An arginine projecting from a helix marks this site on the PilT protein domain protein from Halobacteria, possibly a single domain of it, and the binder is a 117-residue nanobody. All structures and effects on binding below, however plausible, are computed rather than measured.

Target: MTGSPDRPTVLDTSVLSNFAHVDRIELLDDLPRLATVEAVRTELDAGIETHSYLERAVVALDDDIPVISPSPAAQEVEQHLLKRLDPGEAQALAVADVRNGTIVTDDGDARSIARNRDVPLTGSIGVLVRFVEDDVMSVEDADRYLKRWIDEAGFRSPARDIETFLDE

Starting nanobody: EVQLVESGGGLVQTGGSLRLSCTASGSISEFYGFGWYRQVPGTQYELVAGIFDGLGPAYEDSVKGRFTISRDNAKNTLYLQMNSLKPEDTGMYYCAGGKDDFTPDSWGQGTQVTVSS

Predicted complex (target, then binder):
């Protein structure tokens, strides 16, 4: 893929799935240097049979969100990570690591590895908080989406109210 | 497994202060999230204050501006400074953290905070 960003913000499958679930994939375009990886596309494709709303994410990958192919250096990191992580997570984290980017993941093992490798990280709640702070999303909408993720998608959050995570 | 031990609870009057401490038997640097929880009716636990990777400190609305969470990795200790205490703050406070998801997998035994009128 030509034109792939340096220092990308790399989305994993869970984050794309969460935003597809609430039909707000388009908001992800406001993240700087947005990208994902081929293994994540493969996982989204496979998940459509169970969760038809994932079609929205795949369409976005066709149209708006760059999909990065890992370099040989990223492939070496990816192979080590596959011992503990699912394919999408492993490739996303490997690309973020090698390109000095940020991983956006909700998976605990991926977050632990990113921290140990000094790879910047955030997750779905962090994206909601950023969007509220940047006036991309209202507090009310962010709160509703968090609750929908918890109640409808099995998302595990330390708190139900988005205001818990806001400075206010 | 990491064991967490809370201390610092007690009886105070409205307007008073307490400082809760949570000391871990092992390194807490591997926890992606670490926080104080209070038991609510049923068997549910609500987050009072927490520190989570990728986020700033989190506080439930009722304690914002009154409580301050902090950690000292060298001492493997999490602190909750509780100021301007109200009777509504009364409860059993638990320290908890996790290396997986946001769901804690290590819990302390709890420390009682009682705020009298």
């Amino acid at each position: 893929m030509t034109g792939s960003p340096d220092r990308p913000t790399v989305l994993d499958t869970s984050v794309l799935s969460n935003f597809a679930h609430v039909d707000r994939i388009e908001l992800l375009d406001d993240l700087p240097r947005l990208a994902t990886v081929e293994a994540v596309r493969t996982e989204l494709d496979a998940g459509i049979e169970t969760h038809s709303y994932l079609e929205r994410a795949v369409v976005a990958l066709d149209d708006d969100i760059p999909v990065i192919s890992p370099s040989p250096a990223a492939q070496e990191v990816e192979q080590h990570l596959l011992k503990r992580l699912d394919p999408g997570e492993a490739q996303a984290l490997a690309v973020a690591d090698v390109r000095n980017g940020t991983i956006v993941t909700d998976d605990g093992d991926a977050r632990s590895i990113a921290r140990n490798r000094d790879v910047p990280l955030t997750g779905s709640i962090g994206v909601l908080v950023r969007f509220v702070e940047d006036d991309v999303m209202s507090v009310e909408d962010a709160d509703r989406y968090l609750k929908r993720w918890i109640d409808e998608a099995g998302f595990r959050s330390p708190a139900r109210d988005i205001e818990t995570f806001l400075d206010e | 497994e990491v064991q967490l031990v809370e201390s610092g609870g007690g009886l105070v009057q409205t307007g008073g202060s307490l400082r809760l401490s949570c000391t871990a038997s092992g390194s807490i640097s591997e926890f992606y999230g670490f926080g104080w929880y209070r038991q609510v009716p049923g068997t549910q636990y609500e987050l009072v204050a927490g520190i989570f990777d990728g986020l700033g400190p989190a506080y439930e609305d009722s304690v914002k501006g009154r409580f301050t969470i902090s950690r000292d990795n060298a001492k493997n200790t999490l602190y909750l400074q509780m100021n301007s205490l109200k009777p509504e703050d009364t409860g059993m406070y638990y320290c908890a953290g996790g290396k997986d998801d946001f769901t804690p997998d290590s819990w302390g035994q709890g420390t009682q905070v009682t705020v009298s009128s």

That arginine is R115, and its helix also carries R111. The site includes a third arginine, R156, along with nonpolar I125, P158 and F165. Each swap is made in the nanobody, on the best design so far. Numbering is sequential along each chain and follows no antibody scheme.

## Trial 1: Y32K

Y32, in CDR1, rests against the target's R111. By the score, Y32K is far inferior to the starting design. No reliable pose emerges, but lysine probably suffers both from lacking a ring and from bringing positive charge toward arginines.

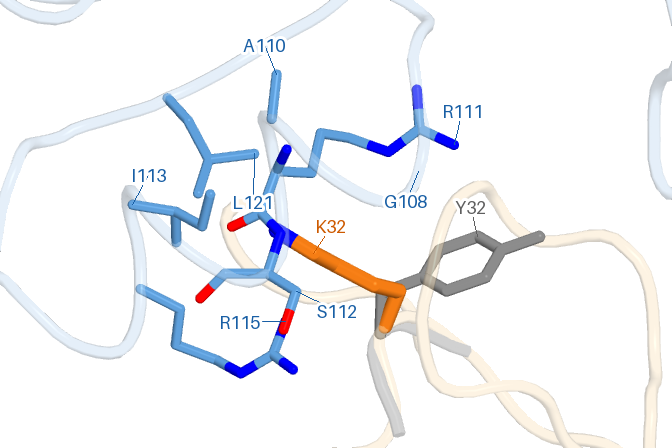
Y32K laid onto the earlier pose near R111 and R115, with the old side chain gray, the new one orange and target residues blue. Here and below, any dashes link polar atoms that lie close in one sampled model; the text counts only contacts that most of the models share.

## Trial 2: G54E

G54, in CDR2, only grazes the target's L121 and T122. G54E is superior by the score and becomes the best design so far.

The glutamate forms a salt bridge with R111, lies against T122, and hydrogen-bonds to T122 and the G123 backbone. The nanobody's D53 also pairs with R111, while its E30 loses a backbone hydrogen bond to R115. The likely benefit is a side chain spanning space that glycine leaves empty.

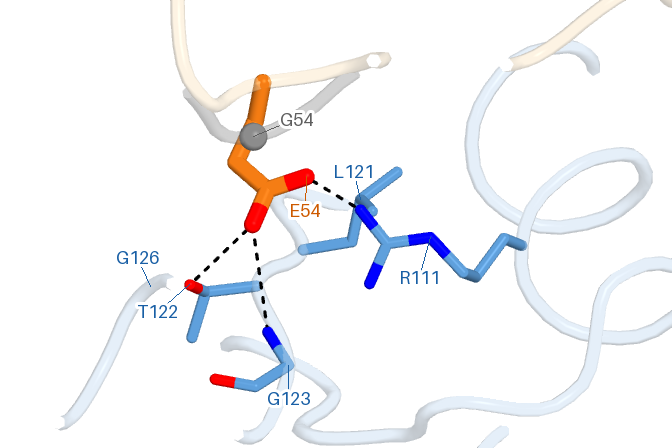
G54E with target residues R111, L121, T122 and G123.

## Trial 3: A58G

The methyl group of A58, in CDR2, sits against the target's T164 and F165. A58G proves inferior by the score. Glycine scarcely reaches T164 and loses F165. Although the nanobody's F52 picks up F165, removing the methyl probably leaves a gap.

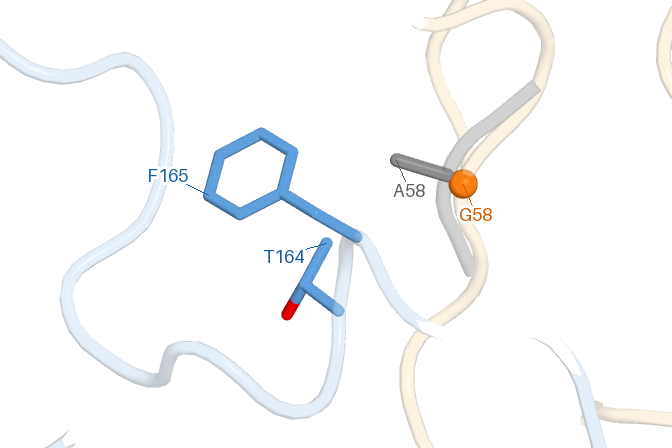
A58G beside target residues T164 and F165.

## Trial 4: E54P

E54 links the target's R111, T122 and G123. With E54P, the design is far inferior by the score. Proline touches L121 and T122 but gives up the salt bridge and hydrogen bonds, and the neighbouring D53 trades its R111 salt bridge for a backbone hydrogen bond. The ring seems too short to reach R111 and may constrain the loop.

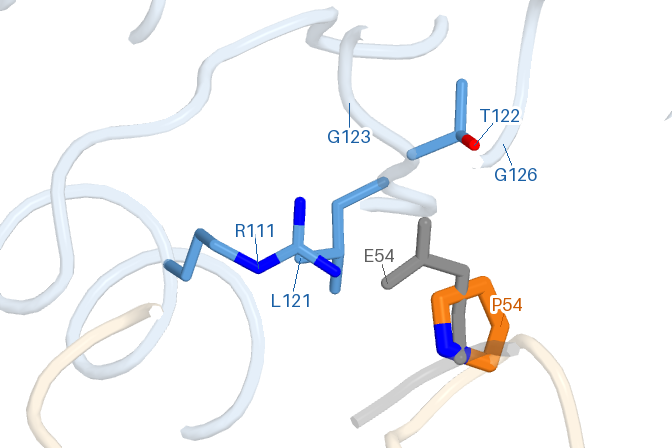
E54P with target residues R111, L121, T122 and G123.

## Trial 5: D101E

D101, in CDR3, contacts the target's R156 and forms a salt bridge with it. The score rates D101E superior, and it joins G54E in the best design so far.

E101 pairs with both R111 and R115. The nanobody's D100 takes over R156 and is no longer near the like charge of the target's D109, though D53 loses its R111 bridge and E54 its bond to G123. One extra methylene apparently lets CDR3 engage all three arginines.

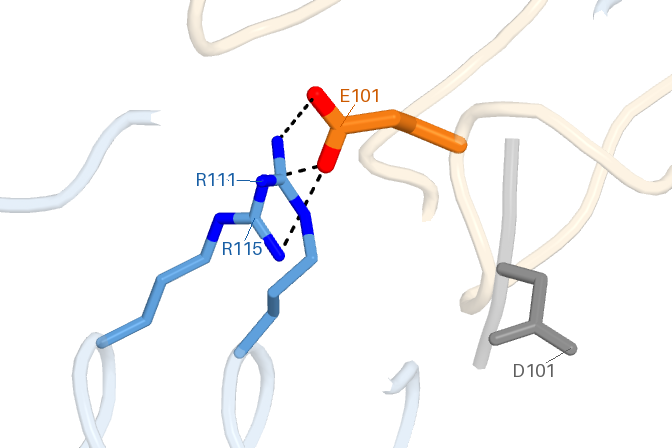
D101E near target residues R111 and R115, with the old binder laid onto the new pose.

## Trial 6: D100E

D100, in CDR3, now holds the salt bridge to the target's R156. D100E comes out far inferior by the score. The longer acid loses R156 and lies near the target's D109, while the nanobody's E101 loses R115. Here added length seems to misplace the charge and disturb its neighbour.

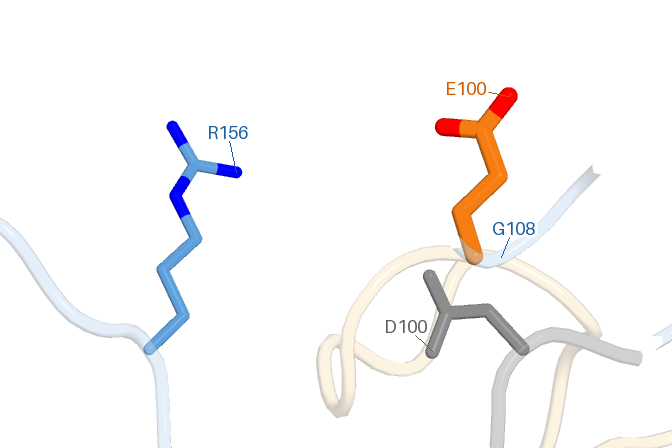
D100E with target residues G108 and R156.

## Trial 7: A58Y

A58 still nestles against the target's T164 and F165. By the score, A58Y is far inferior. Its pose is too uncertain to describe, but a phenol ring is probably too bulky for a space that suits a methyl.

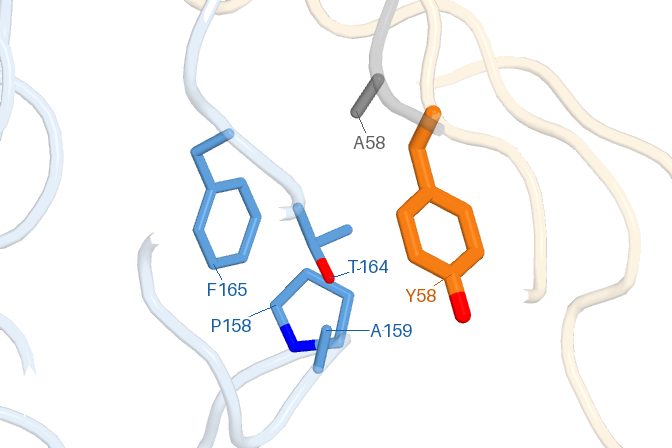
A58Y near target residues P158, T164 and F165.

## Trial 8: A58V

A58V places a branched side chain where alanine meets the target's T164 and F165. The result is inferior by the score.

Valine keeps both contacts, but the nanobody's Y59 loses its backbone hydrogen bond with T164, F52 loses F165, and L55 loses I125. Even modest bulk appears to push CDR2 away, and contacts gained elsewhere do not compensate.

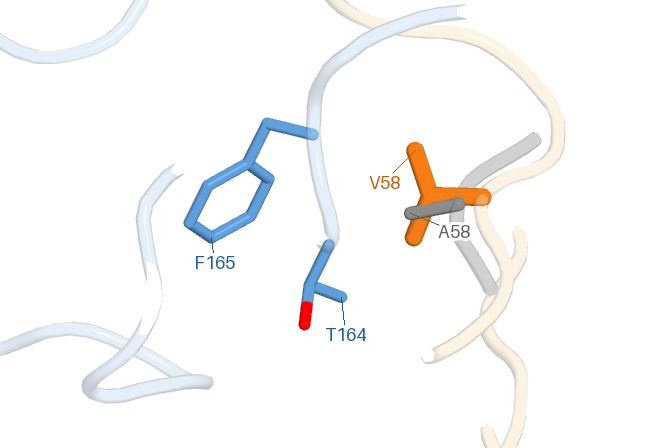
A58V beside target residues T164 and F165.

## Trial 9: T103S

T103, in CDR3, hydrogen-bonds to the target's R156. T103S is about level by the score, so threonine stays. Serine makes the same bond, suggesting that the methyl group adds little.

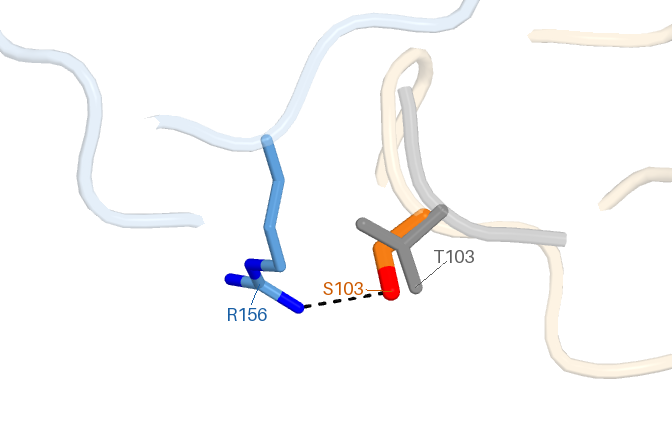
T103S beside target residue R156.

## Trial 10: F52W

F52, in CDR2, lies against the target's P158 and F165. The score finds F52W far inferior. There is no dependable pose to inspect, though the larger indole may not fit this nonpolar patch.

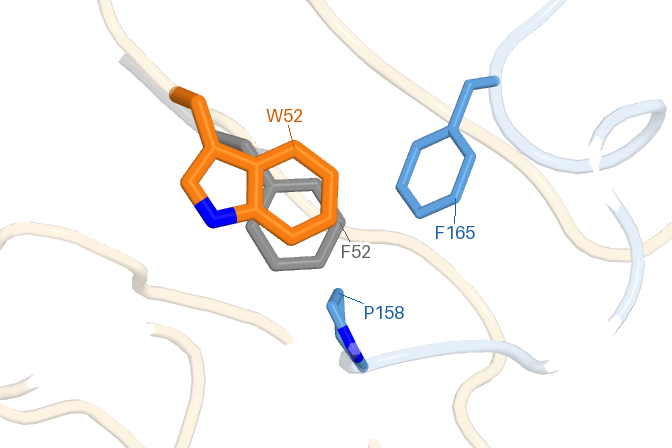
F52W with target residues P158 and F165.

## Trial 11: F52H

F52H puts a smaller ring in place of the phenyl touching the target's P158 and F165. It is far inferior by the score, and its pose is again uncertain. Histidine is more polar, so the two swaps together suggest that both the size and the hydrophobicity of phenylalanine matter.

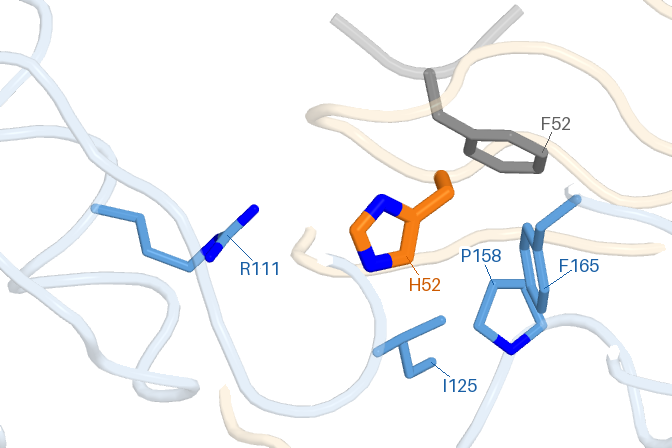
F52H near target residues I125, P158 and F165.

## Trial 12: L55H

L55, in CDR2, makes hydrophobic contact with the target's I125 and F165. By the score, L55H is far inferior. Histidine touches the same residues, so the contacts alone do not explain this. Burying polar nitrogens against a nonpolar surface is a plausible cost.

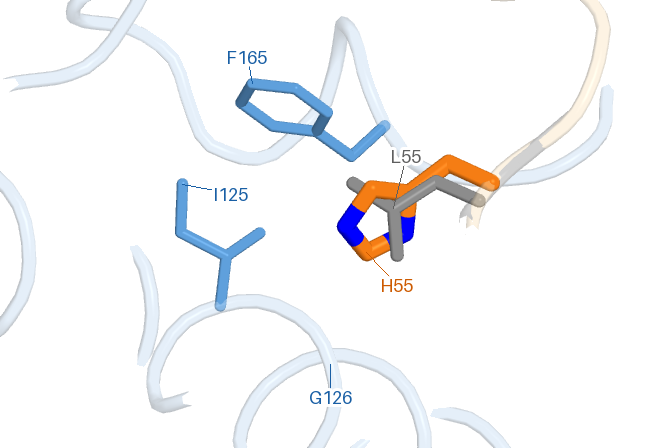
L55H with target residues I125, G126 and F165.

## Trial 13: L55I

L55I exchanges the leucine against the target's I125 and F165 for its isomer. The designs are comparable by the score, and leucine is retained.

Isoleucine keeps both contacts. Elsewhere in the nanobody, E54 regains its bond to the G123 backbone, while D100 and T103 lose their polar bonds to R156. Aliphatic character seems more important here than branching.

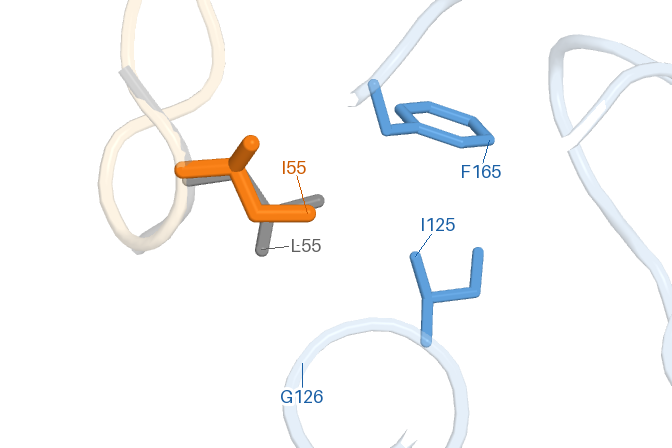
L55I with target residues I125, G126 and F165.

## Trial 14: E54M

E54 lies along the target's R111 and T122, with a salt bridge to the first and a hydrogen bond to the second. E54M leaves the score essentially unchanged and is not carried forward.

Methionine rests against R111, L121 and T122, and the nanobody's D100 switches from R156 to R111. A charge at position 54 thus appears dispensable when a long side chain covers the same surface.

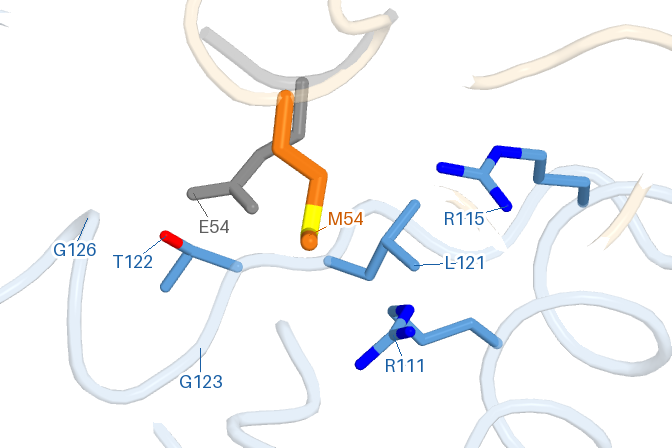
E54M with target residues R111, L121 and T122.

## Trial 15: Y32D

Y32 at this stage leans on the target's R115. Y32D is far inferior by the score.

Aspartate forms salt bridges with R111 and R115, but the nanobody's E101 loses R115, so the acids may be competing. Since both charges fare poorly at position 32, the loss of tyrosine's broad ring is the likely common cause.

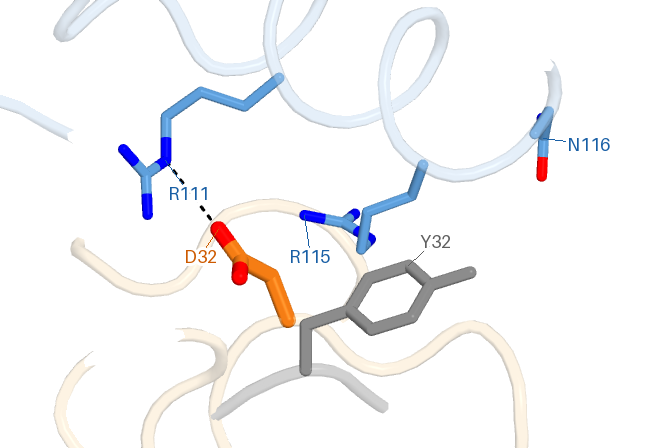
Y32D with target residues R111, R115 and N116.

## Trial 16: E54W

E54W sets an indole where glutamate bonds with the target's R111 and T122. The score shows no real difference, and glutamate stays.

Tryptophan spreads over R111, L121, T122, G123 and G126, and the nanobody's D100 again moves from R156 to R111. This spot seems roomy, with broad contact making up for lost polar bonds.

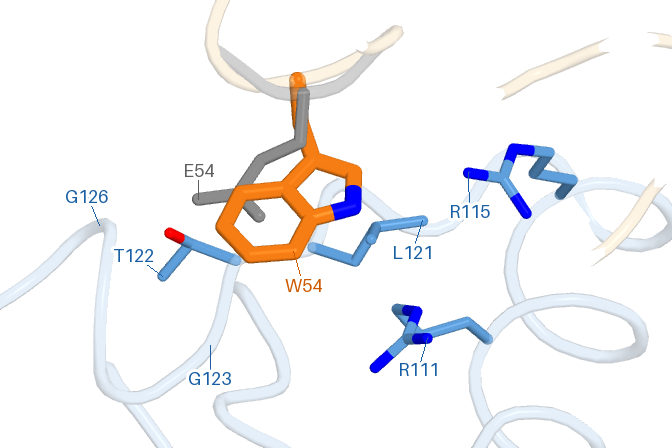
E54W with target residues R111, L121, T122, G123 and G126.

## Trial 17: D53E

D53, in CDR2, forms a salt bridge with the target's R115. D53E is superior by the score and enters the best design so far, alongside G54E and D101E.

E53 lies against R115 without a salt bridge. The nanobody's Y32 gains contact with S112, and E54 recovers its bond to the G123 backbone. The benefit may come from better seating of these neighbours, though the contacts do not settle it.

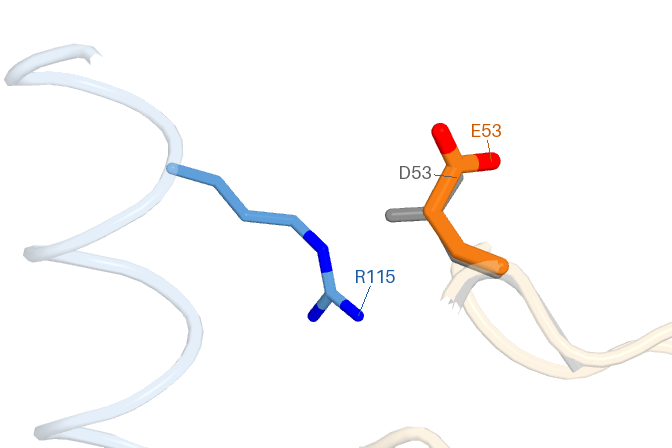
D53E beside target residue R115.

## Trial 18: E54L

E54 pairs with the target's R111 and hydrogen-bonds to T122 and the G123 backbone. By the score, E54L is far inferior.

Leucine touches R111 and L121 but misses T122. The nanobody's E53 gains a bridge to R115, while Y32 loses S112 and F52 loses F165. Glutamate, methionine and tryptophan all reach both R111 and T122, unlike glycine, proline and leucine, which may explain the pattern. However, only leucine is tried alongside E53.

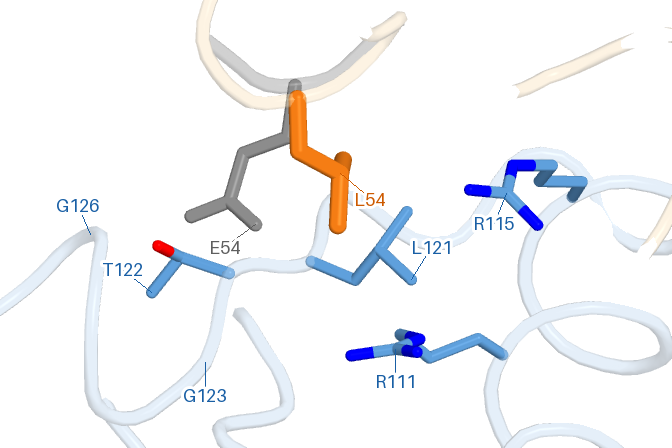
E54L with target residues R111, L121 and T122.

## The resulting design

The best design overall is D53E+G54E+D101E. It is far superior to the start by the score, and its interface is predicted with confidence.

Final nanobody: EVQLVESGGGLVQTGGSLRLSCTASGSISEFYGFGWYRQVPGTQYELVAGIFEELGPAYEDSVKGRFTISRDNAKNTLYLQMNSLKPEDTGMYYCAGGKDEFTPDSWGQGTQVTVSS

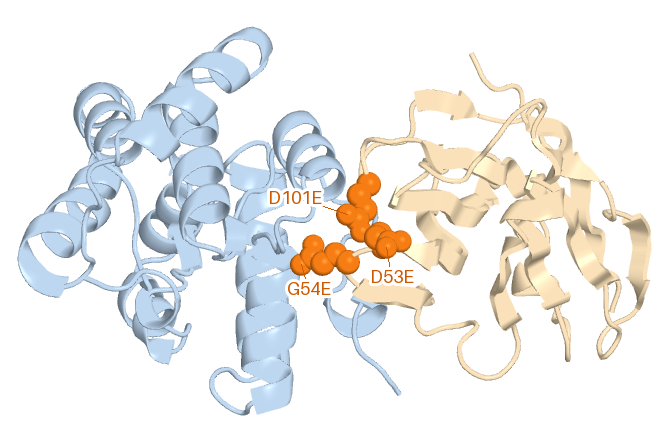
The whole final complex, with the target pale blue, the nanobody pale orange and side chains that differ from the start as orange spheres.

The predictions favor a binder that meets the target's arginines with precisely placed acids: glutamate at 101 for R111 and R115, the shorter aspartate at 100 for R156, and glutamate at 53 alongside R115. Position 54 needs to reach both R111 and T122, which glutamate, methionine and tryptophan do about equally well. Tyrosine is preferred at 32, and either threonine or serine serves at 103.

Against the target's I125, P158, T164 and F165, they favor a close nonpolar fit from phenylalanine at 52, leucine or isoleucine at 55, and alanine at 58. The nanobody's L47, Y59, K64 and F102 add contacts but are untested. The swaps to avoid are a charge at 32, histidine at 52 or 55, tryptophan at 52, proline or leucine at 54, a smaller or larger residue at 58, and a longer acid at 100.